The target is a DUF3783 domain-containing protein from Eubacteriales.

Target sequence: MKARIKKTKEMVLCYHKGNEQLLCLLEKLHVPCQIISDSDLEKTISICLQEREGEQTKSQVEIPEPFLLFSGISQKRFDEILNLLRPDFPKLMKAVVTQHNQNWTVVQLYRELCREQKNFGVHQR

Starting nanobody binder, numbered sequentially along its chain: QVQLQESGGGLVQAGGSLRVSCAASGRTSSDLIVAWFRQAPGKEREFLAAMRWDGGTKYGDSVRGRFTISRDYAKNSVDLQLDGLRPEDTAVYYCAADDFVTVVSSSRLYRYWGQGTQVTVSS

This is the structural model for those sequences.
């Protein structure tokens, strides 16, 4: 009998960019949190979610700010996390991992978030 | 604290038009990102449109060209004009808002929500 697919494991991927206050807040959350570093930026999100520490890649890519990626988190838990973050990090870049974007590299997803922020129809001329 | 109240829903014939309005209280709507979503029974909430504090707009693919988001400064509201309505547009229409949203089409990222207004399109 084939087992039914259930819930994905909760995980927050954190690119903290040296922000110690962000790290402190995340430790209070009791949600599995995995640090992603500059060396992880050219890995796919799915690989980051599966990997343990130890693998190193050479990367020339940089991202200028911290951001969070949320995987498998219930809405109630997500709201709790966002409420904790908003007072100190009101403009923190963040996104939810999906079936489609999990195959993107971390840097590809970040660049799409930046494009999303720019792609409003602004009245010109 | 921001409160949002939708209005303007109702019953309309296919091909018709309707205007739904999201009135904000507690803060001026021009200080917020305001978005419209809808949800039909048994379906996930669907992004329709968003308006940023600077007047920038974004539309969902399924409604581009038929729906228009606009701001009414006198009423402190963000309105969605629904044109070319079809039976599959039948849903509860929700207004959402926040100070900052990374991905405006992601309903999970919005802090403030209205109670919704029913739009029913008859064939």
């Amino acid at each position: 009998m084939k087992a039914r697919i259930k819930k994905t494991k909760e995980m927050v991927l954190c690119y903290h960019k040296g922000n110690e206050q962000l790290l402190c807040l995340l430790e209070k959350l009791h949600v599995p949190c995995q640090i992603i570093s500059d060396s992880d930026l050219e890995k796919t999100i799915s690989i980051c979610l599966q990997e343990r520490e130890g693998e190193q890649t050479k990367s020339q890519v940089e991202i200028p700010e911290p951001f969070l990626l949320f995987s498998g988190i219930s809405q109630k838990r997500f709201d709790e996390i966002l409420n904790l973050l908003r007072p100190d990090f009101p403009k923190l870049m963040k996104a939810v991992v999906t079936q489609h974007n999990q195959n993107w590299t971390v840097v590809q997803l970040y660049r799409e978030l930046c494009r999303e922020q720019k792609n409003f129809g602004v009245h010109q001329r | 604290q921001v409160q949002l109240q939708e209005s303007g829903g109702g019953l309309v014939q296919a091909g018709g038009s309707l205007r739904v309005s999201c009135a904000a209280s507690g803060r001026t709507s021009s200080d917020l990102i305001v978005a419209w979503f809808r949800q039909a029974p048994g379906k996930e909430r669907e992004f329709l449109a968003a308006m940023r504090w600077d007047g920038g707009t974004k539309y969902g693919d399924s409604v581009r060209g038929r729906f228009t988001i606009s701001r009414d400064y006198a009423k402190n509201s963000v309105d969605l004009q629904l044109d070319g309505l079809r039976p599959e547009d039948t849903a509860v229409y929700y207004c959402a808002a926040d100070d900052f949203v990374t991905v405006v089409s992601s309903s999970r990222l919005y802090r403030y929500w209205g109670q919704g207004t029913q739009v029913t399109v008859s064939s």

All structures and outcomes here are model predictions, and experiments might show something different.

## Mutant 1: K58H

Problem: Does K58H, in the binder's CDR2, help or harm predicted binding?

Solution: It helps, and becomes the incumbent. Histidine keeps lysine's packing on target Phe120 but loses its salt bridge to Glu116. Elsewhere, binder Ile33 gains contact with Phe120, and binder Phe100 trades target Lys91 for Leu82 and Leu85, while binder Arg52 and Thr57 lose hydrogen bonds to the target's backbone. Better hydrophobic packing may outweigh the lost polar contacts.

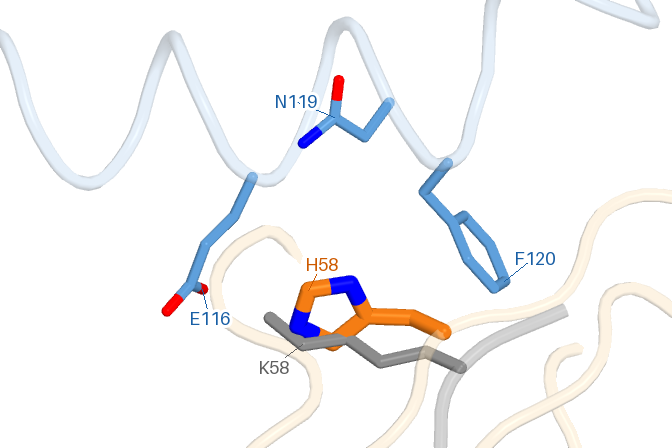
K58H near target Glu116, Asn119 and Phe120, with the old side chain gray, the new one orange and target residues blue. Only one of the repeated predictions is pictured each time, with dashes for its possible hydrogen bonds; the text counts only contacts that most of the models share.

## Mutant 2: S29V

Problem: Only mutations predicted to improve binding make the cut. Does S29V, in CDR1, qualify?

Solution: It doesn't; predicted binding drops sharply, and the model cannot place the binder reliably. Ser29 has no lasting contact with the target, so the contacts leave this unexplained.

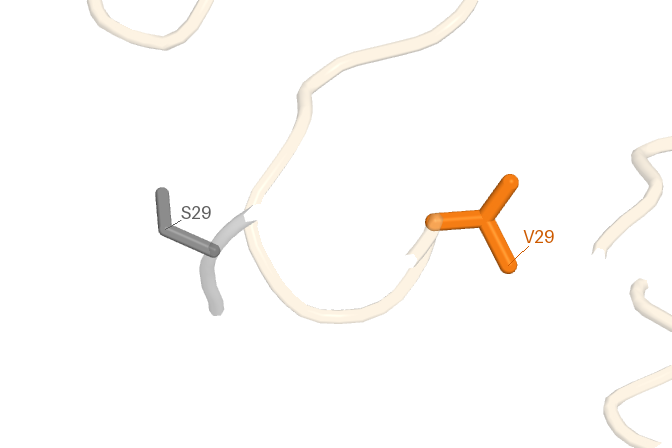
S29V laid onto the earlier pose, with no target residue close enough to draw.

## Mutant 3: R108Y

Problem: Is the CDR3 mutant R108Y predicted to bind more strongly than the incumbent?

Solution: No, far more weakly, with no dependable pose. Arg108 hydrogen-bonds to target Gln75 and the backbone of Ile73 and Ser74, and lies against Phe78 and Val96. A rigid ring with one hydroxyl probably cannot reproduce that network.

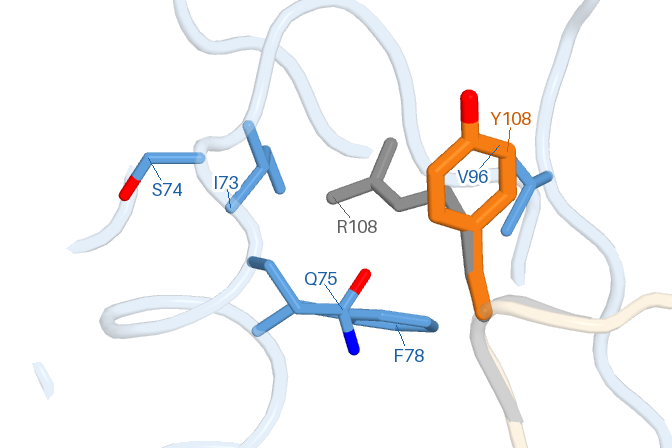
R108Y laid onto the earlier pose, beside target Ile73, Ser74, Gln75 and Phe78.

## Mutant 4: D99W

Problem: If D99W were built, would this CDR3 mutant be expected to beat the incumbent?

Solution: Probably not; it falls far short, and its placement is uncertain. Asp99 only grazes target Arg86, but tryptophan removes a negative charge near that arginine and adds bulk. Either could be the cause.

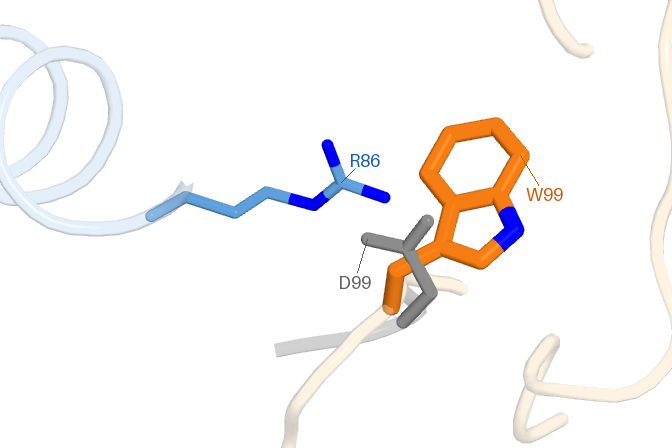
D99W laid onto the earlier pose, near target Arg86.

## Mutant 5: L109I

Problem: Would L109I, in CDR3, make predicted binding worse or better?

Solution: Much worse, with no convincing complex. Leu109 rests against target Phe78. Isoleucine is just as hydrophobic but branches closer to the backbone, which may spoil the fit or the loop's shape.

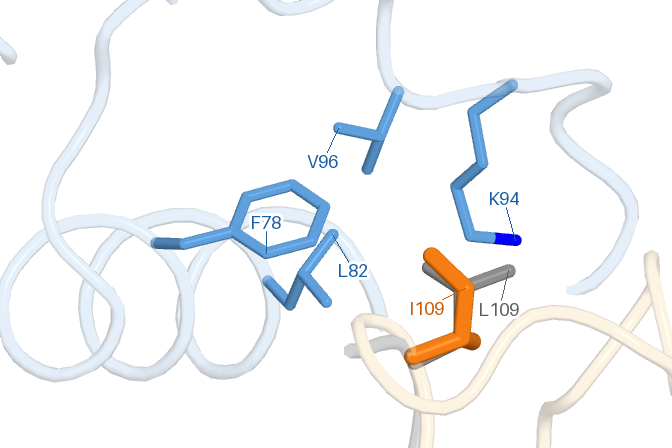
L109I laid onto the earlier pose, near target Phe78, Leu82, Lys94 and Val96.

## Mutant 6: F100D

Problem: In the model, does F100D in CDR3 help or harm binding?

Solution: It harms. Phe100 nestles among target Leu82, Leu85, Arg86, Phe89, Pro90, Leu92 and Lys94. Of that packing, aspartate retains only Arg86. It keeps the backbone hydrogen bond to Lys94, forms salt bridges with Arg86 and Lys94, and bonds to Lys91's backbone, while binder Asp31 gains a salt bridge with Lys91. These gains apparently cannot pay for vacating a hydrophobic pocket.

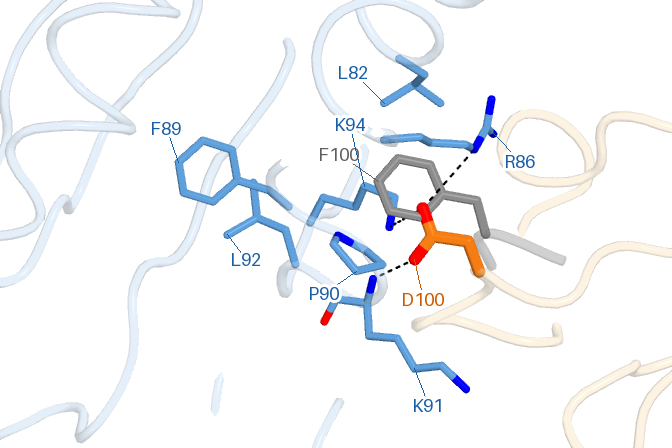
F100D among target Leu82, Arg86, Phe89, Lys91 and Lys94.

## Mutant 7: S105T

Problem: Does S105T, in CDR3, qualify as a predicted improvement?

Solution: It doesn't; predicted binding falls steeply, and no trustworthy pose emerges. Ser105 only brushes target Glu116, which explains little. Threonine keeps the hydroxyl, so perhaps its extra methyl disturbs the loop.

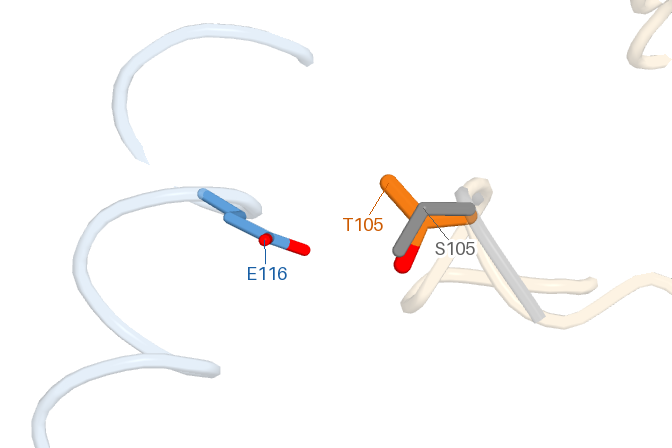
S105T laid onto the earlier pose, near target Glu116.

## Mutant 8: R108K

Problem: Is R108K a stronger predicted binder than the incumbent?

Solution: No, far weaker, and it cannot be positioned with confidence. Lysine preserves the charge but lacks arginine's flat guanidinium group, which can donate several hydrogen bonds at once. With tyrosine also failing, the site around target Ile73, Ser74 and Gln75 seems to need that geometry.

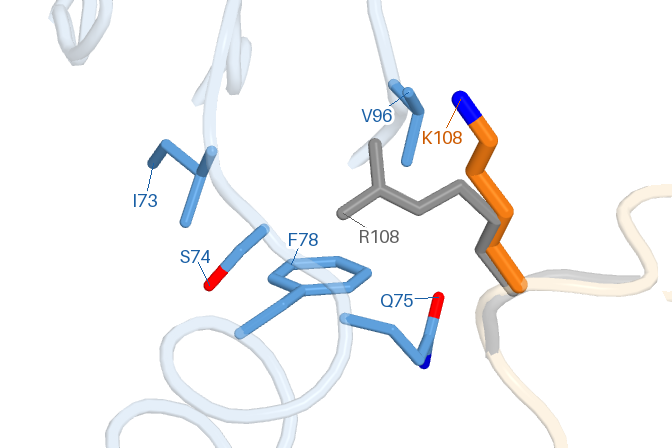
R108K laid onto the earlier pose, beside target Ile73, Ser74, Gln75 and Phe78.

## Mutant 9: F100Q

Problem: Would we expect F100Q to outdo the incumbent?

Solution: Probably not; it falls far behind, with no settled pose. Glutamine offers a polar amide where the ring meets target Leu82, Leu85 and Phe89. It also lacks the charge that may partly compensate in F100D.

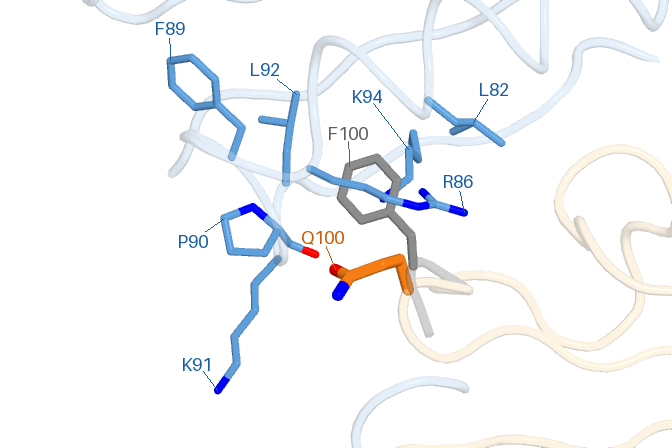
F100Q among target Leu82, Arg86, Phe89 and Lys94.

## Mutant 10: S105A

Problem: Hypothetically, would S105A make binding worse or better?

Solution: Much worse, by prediction, and the pose is unreliable. Alanine adds no bulk and simply removes the hydroxyl. The faint contact with target Glu116 hardly accounts for this, so the hydroxyl may support the binder's own loop.

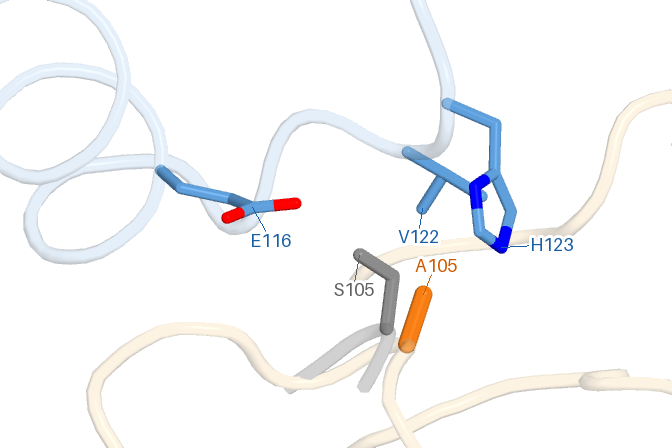
S105A near target Glu116, Val122 and His123.

## Mutant 11: S105P

Problem: Is S105P predicted to help or harm?

Solution: It harms greatly, again leaving the placement in doubt. Proline removes both the hydroxyl and the backbone NH, and restricts the chain. Together, the substitutions here suggest that the loop needs both serine's hydroxyl and its small size.

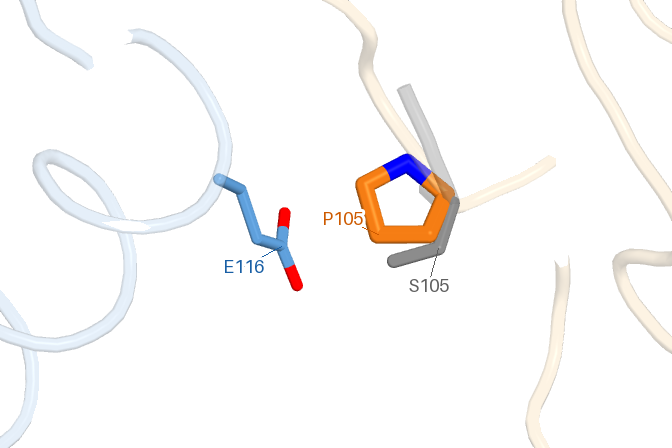
S105P laid onto the earlier pose, near target Glu116.

## Mutant 12: F100T

Problem: If we accept only predicted gains, does F100T qualify?

Solution: It doesn't; predicted binding plunges, with no credible pose. Threonine is probably too short and polar to fill the pocket of target Leu82, Leu85, Phe89 and Leu92. Every polar replacement tried here loses to the aromatic ring.

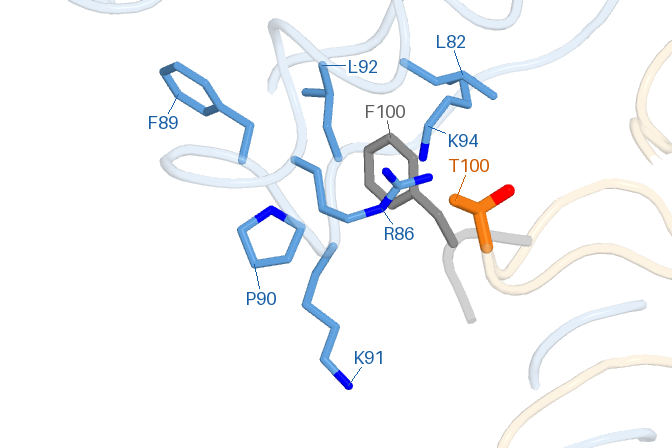
F100T among target Leu82, Phe89, Pro90 and Leu92.

## Mutant 13: G56L

Problem: Does G56L, in CDR2, give a stronger predicted binder than the incumbent?

Solution: No, about equivalent, so the incumbent stays. Glycine scarcely reaches target Phe120, whereas leucine packs against Phe120 and Gly121, and binder Ser105 gains a hydrogen bond to target Glu116. The added contacts bring no clear benefit, perhaps because lost backbone flexibility offsets them.

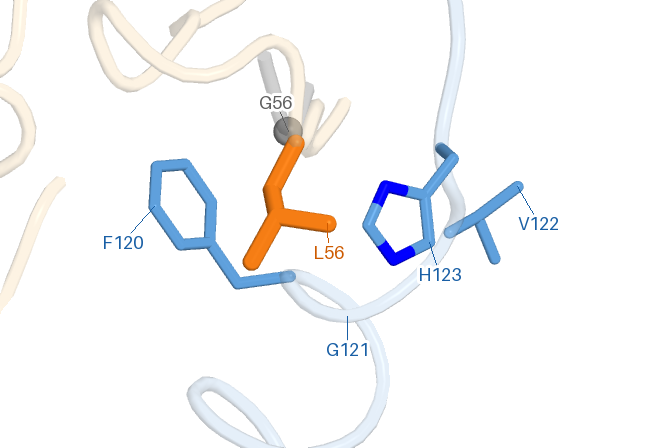
G56L beside target Phe120, Gly121, Val122 and His123.

## Mutant 14: D54E

Problem: Suppose we built D54E, in CDR2. Would it be expected to beat the incumbent?

Solution: Most likely, yes, and K58H/D54E becomes the incumbent. Glutamate keeps the charge and adds one methylene. Neither residue makes persistent contact with the target, so the contacts do not explain the gain.

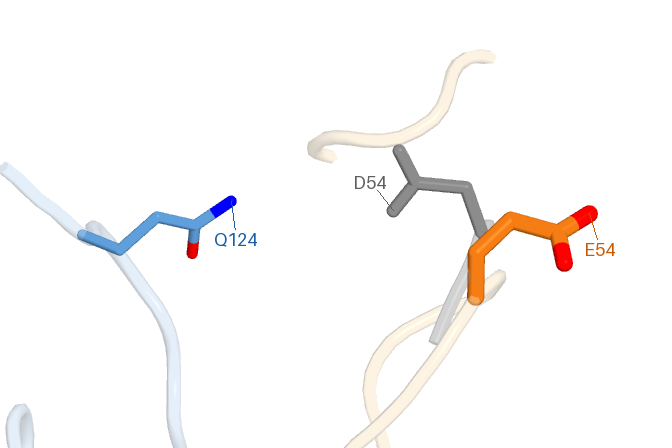
D54E near target Gln124.

## Mutant 15: R52G

Problem: Would R52G, in CDR2, worsen or improve predicted binding?

Solution: Neither, really, and it is not carried forward. In the incumbent, Arg52 lies against target Phe120 and Val122 and hydrogen-bonds to Gly121's backbone. Glycine keeps only a glancing contact with Phe120, and binder His58 and Val104 lose packing on target Glu116. These contacts appear dispensable.

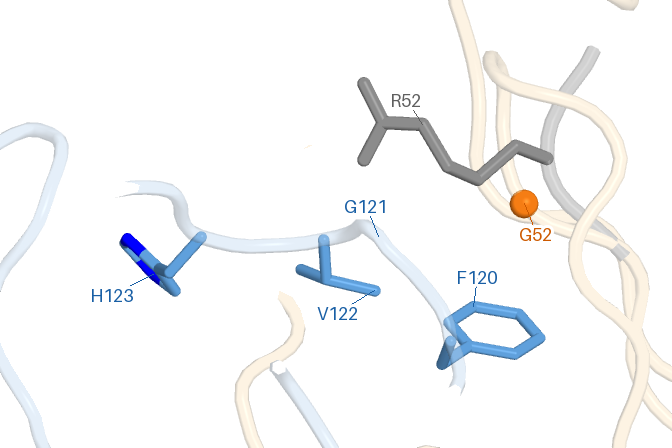
R52G beside target Phe120, Gly121 and Val122.

## Mutant 16: L109F

Problem: Does L109F help or harm predicted binding?

Solution: It helps, and joins the incumbent. Leu109 now touches target Phe78 and Lys94; phenylalanine keeps both and adds Leu82, Ala95 and Val96. Binder Thr102 gains packing on Lys94, while binder Val103 loses target Leu113 and binder Val104 loses its contacts with Glu116. The ring probably fills this hydrophobic patch more fully while avoiding isoleucine's branch near the backbone.

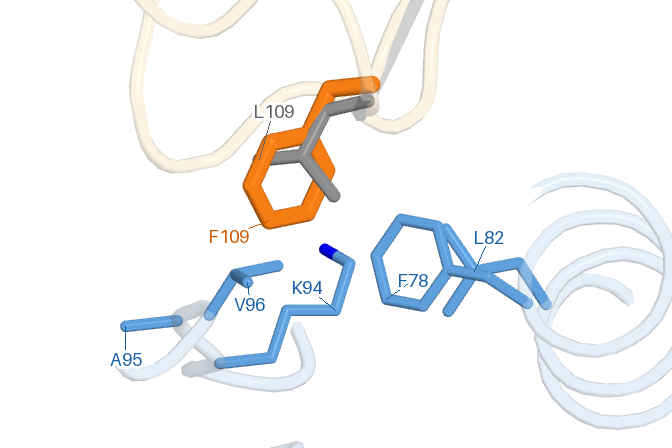
L109F against target Phe78, Leu82, Lys94, Ala95 and Val96.

## What the target wants

The best design overall is K58H/D54E/L109F, which has a confidently modelled interface and is predicted to bind far better than the starting nanobody.

Final sequence: QVQLQESGGGLVQAGGSLRVSCAASGRTSSDLIVAWFRQAPGKEREFLAAMRWEGGTHYGDSVRGRFTISRDYAKNSVDLQLDGLRPEDTAVYYCAADDFVTVVSSSRFYRYWGQGTQVTVSS

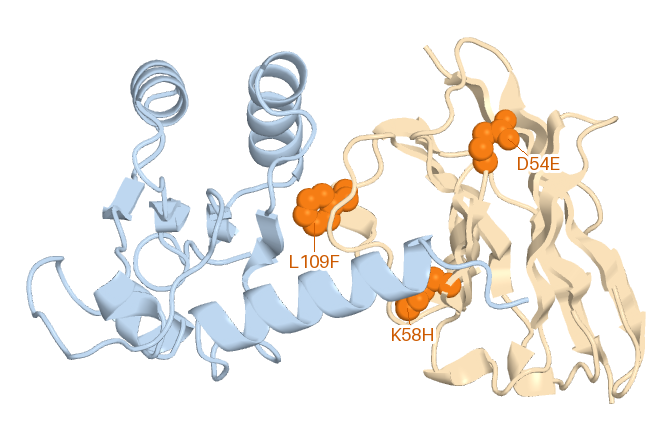
The final complex, with the target pale blue, the binder pale orange and the side chains that differ from the start as orange spheres.

The predictions favor an interface carried by the binder's CDR3. Phe100 fills the target's pocket around Leu82, Leu85 and Phe89, a second aromatic at binder position 109 covers target Phe78 and Val96, and binder Arg108 supplies hydrogen bonds to target Ile73, Ser74 and Gln75. Binder Asp98 and Asp99 both pair with target Arg86 in the final model.

Around target Phe120, the predictions favor binder His58 over lysine and tolerate the changes tried at positions 52 and 56. They also prefer glutamate at binder position 54, for reasons the contacts do not show.

On the binder, they argue against polar residues at 100, isoleucine at 109, tryptophan at 99, and lysine or tyrosine at 108. They also favor keeping Ser29 and Ser105, where even small changes are costly despite little or no contact with the target.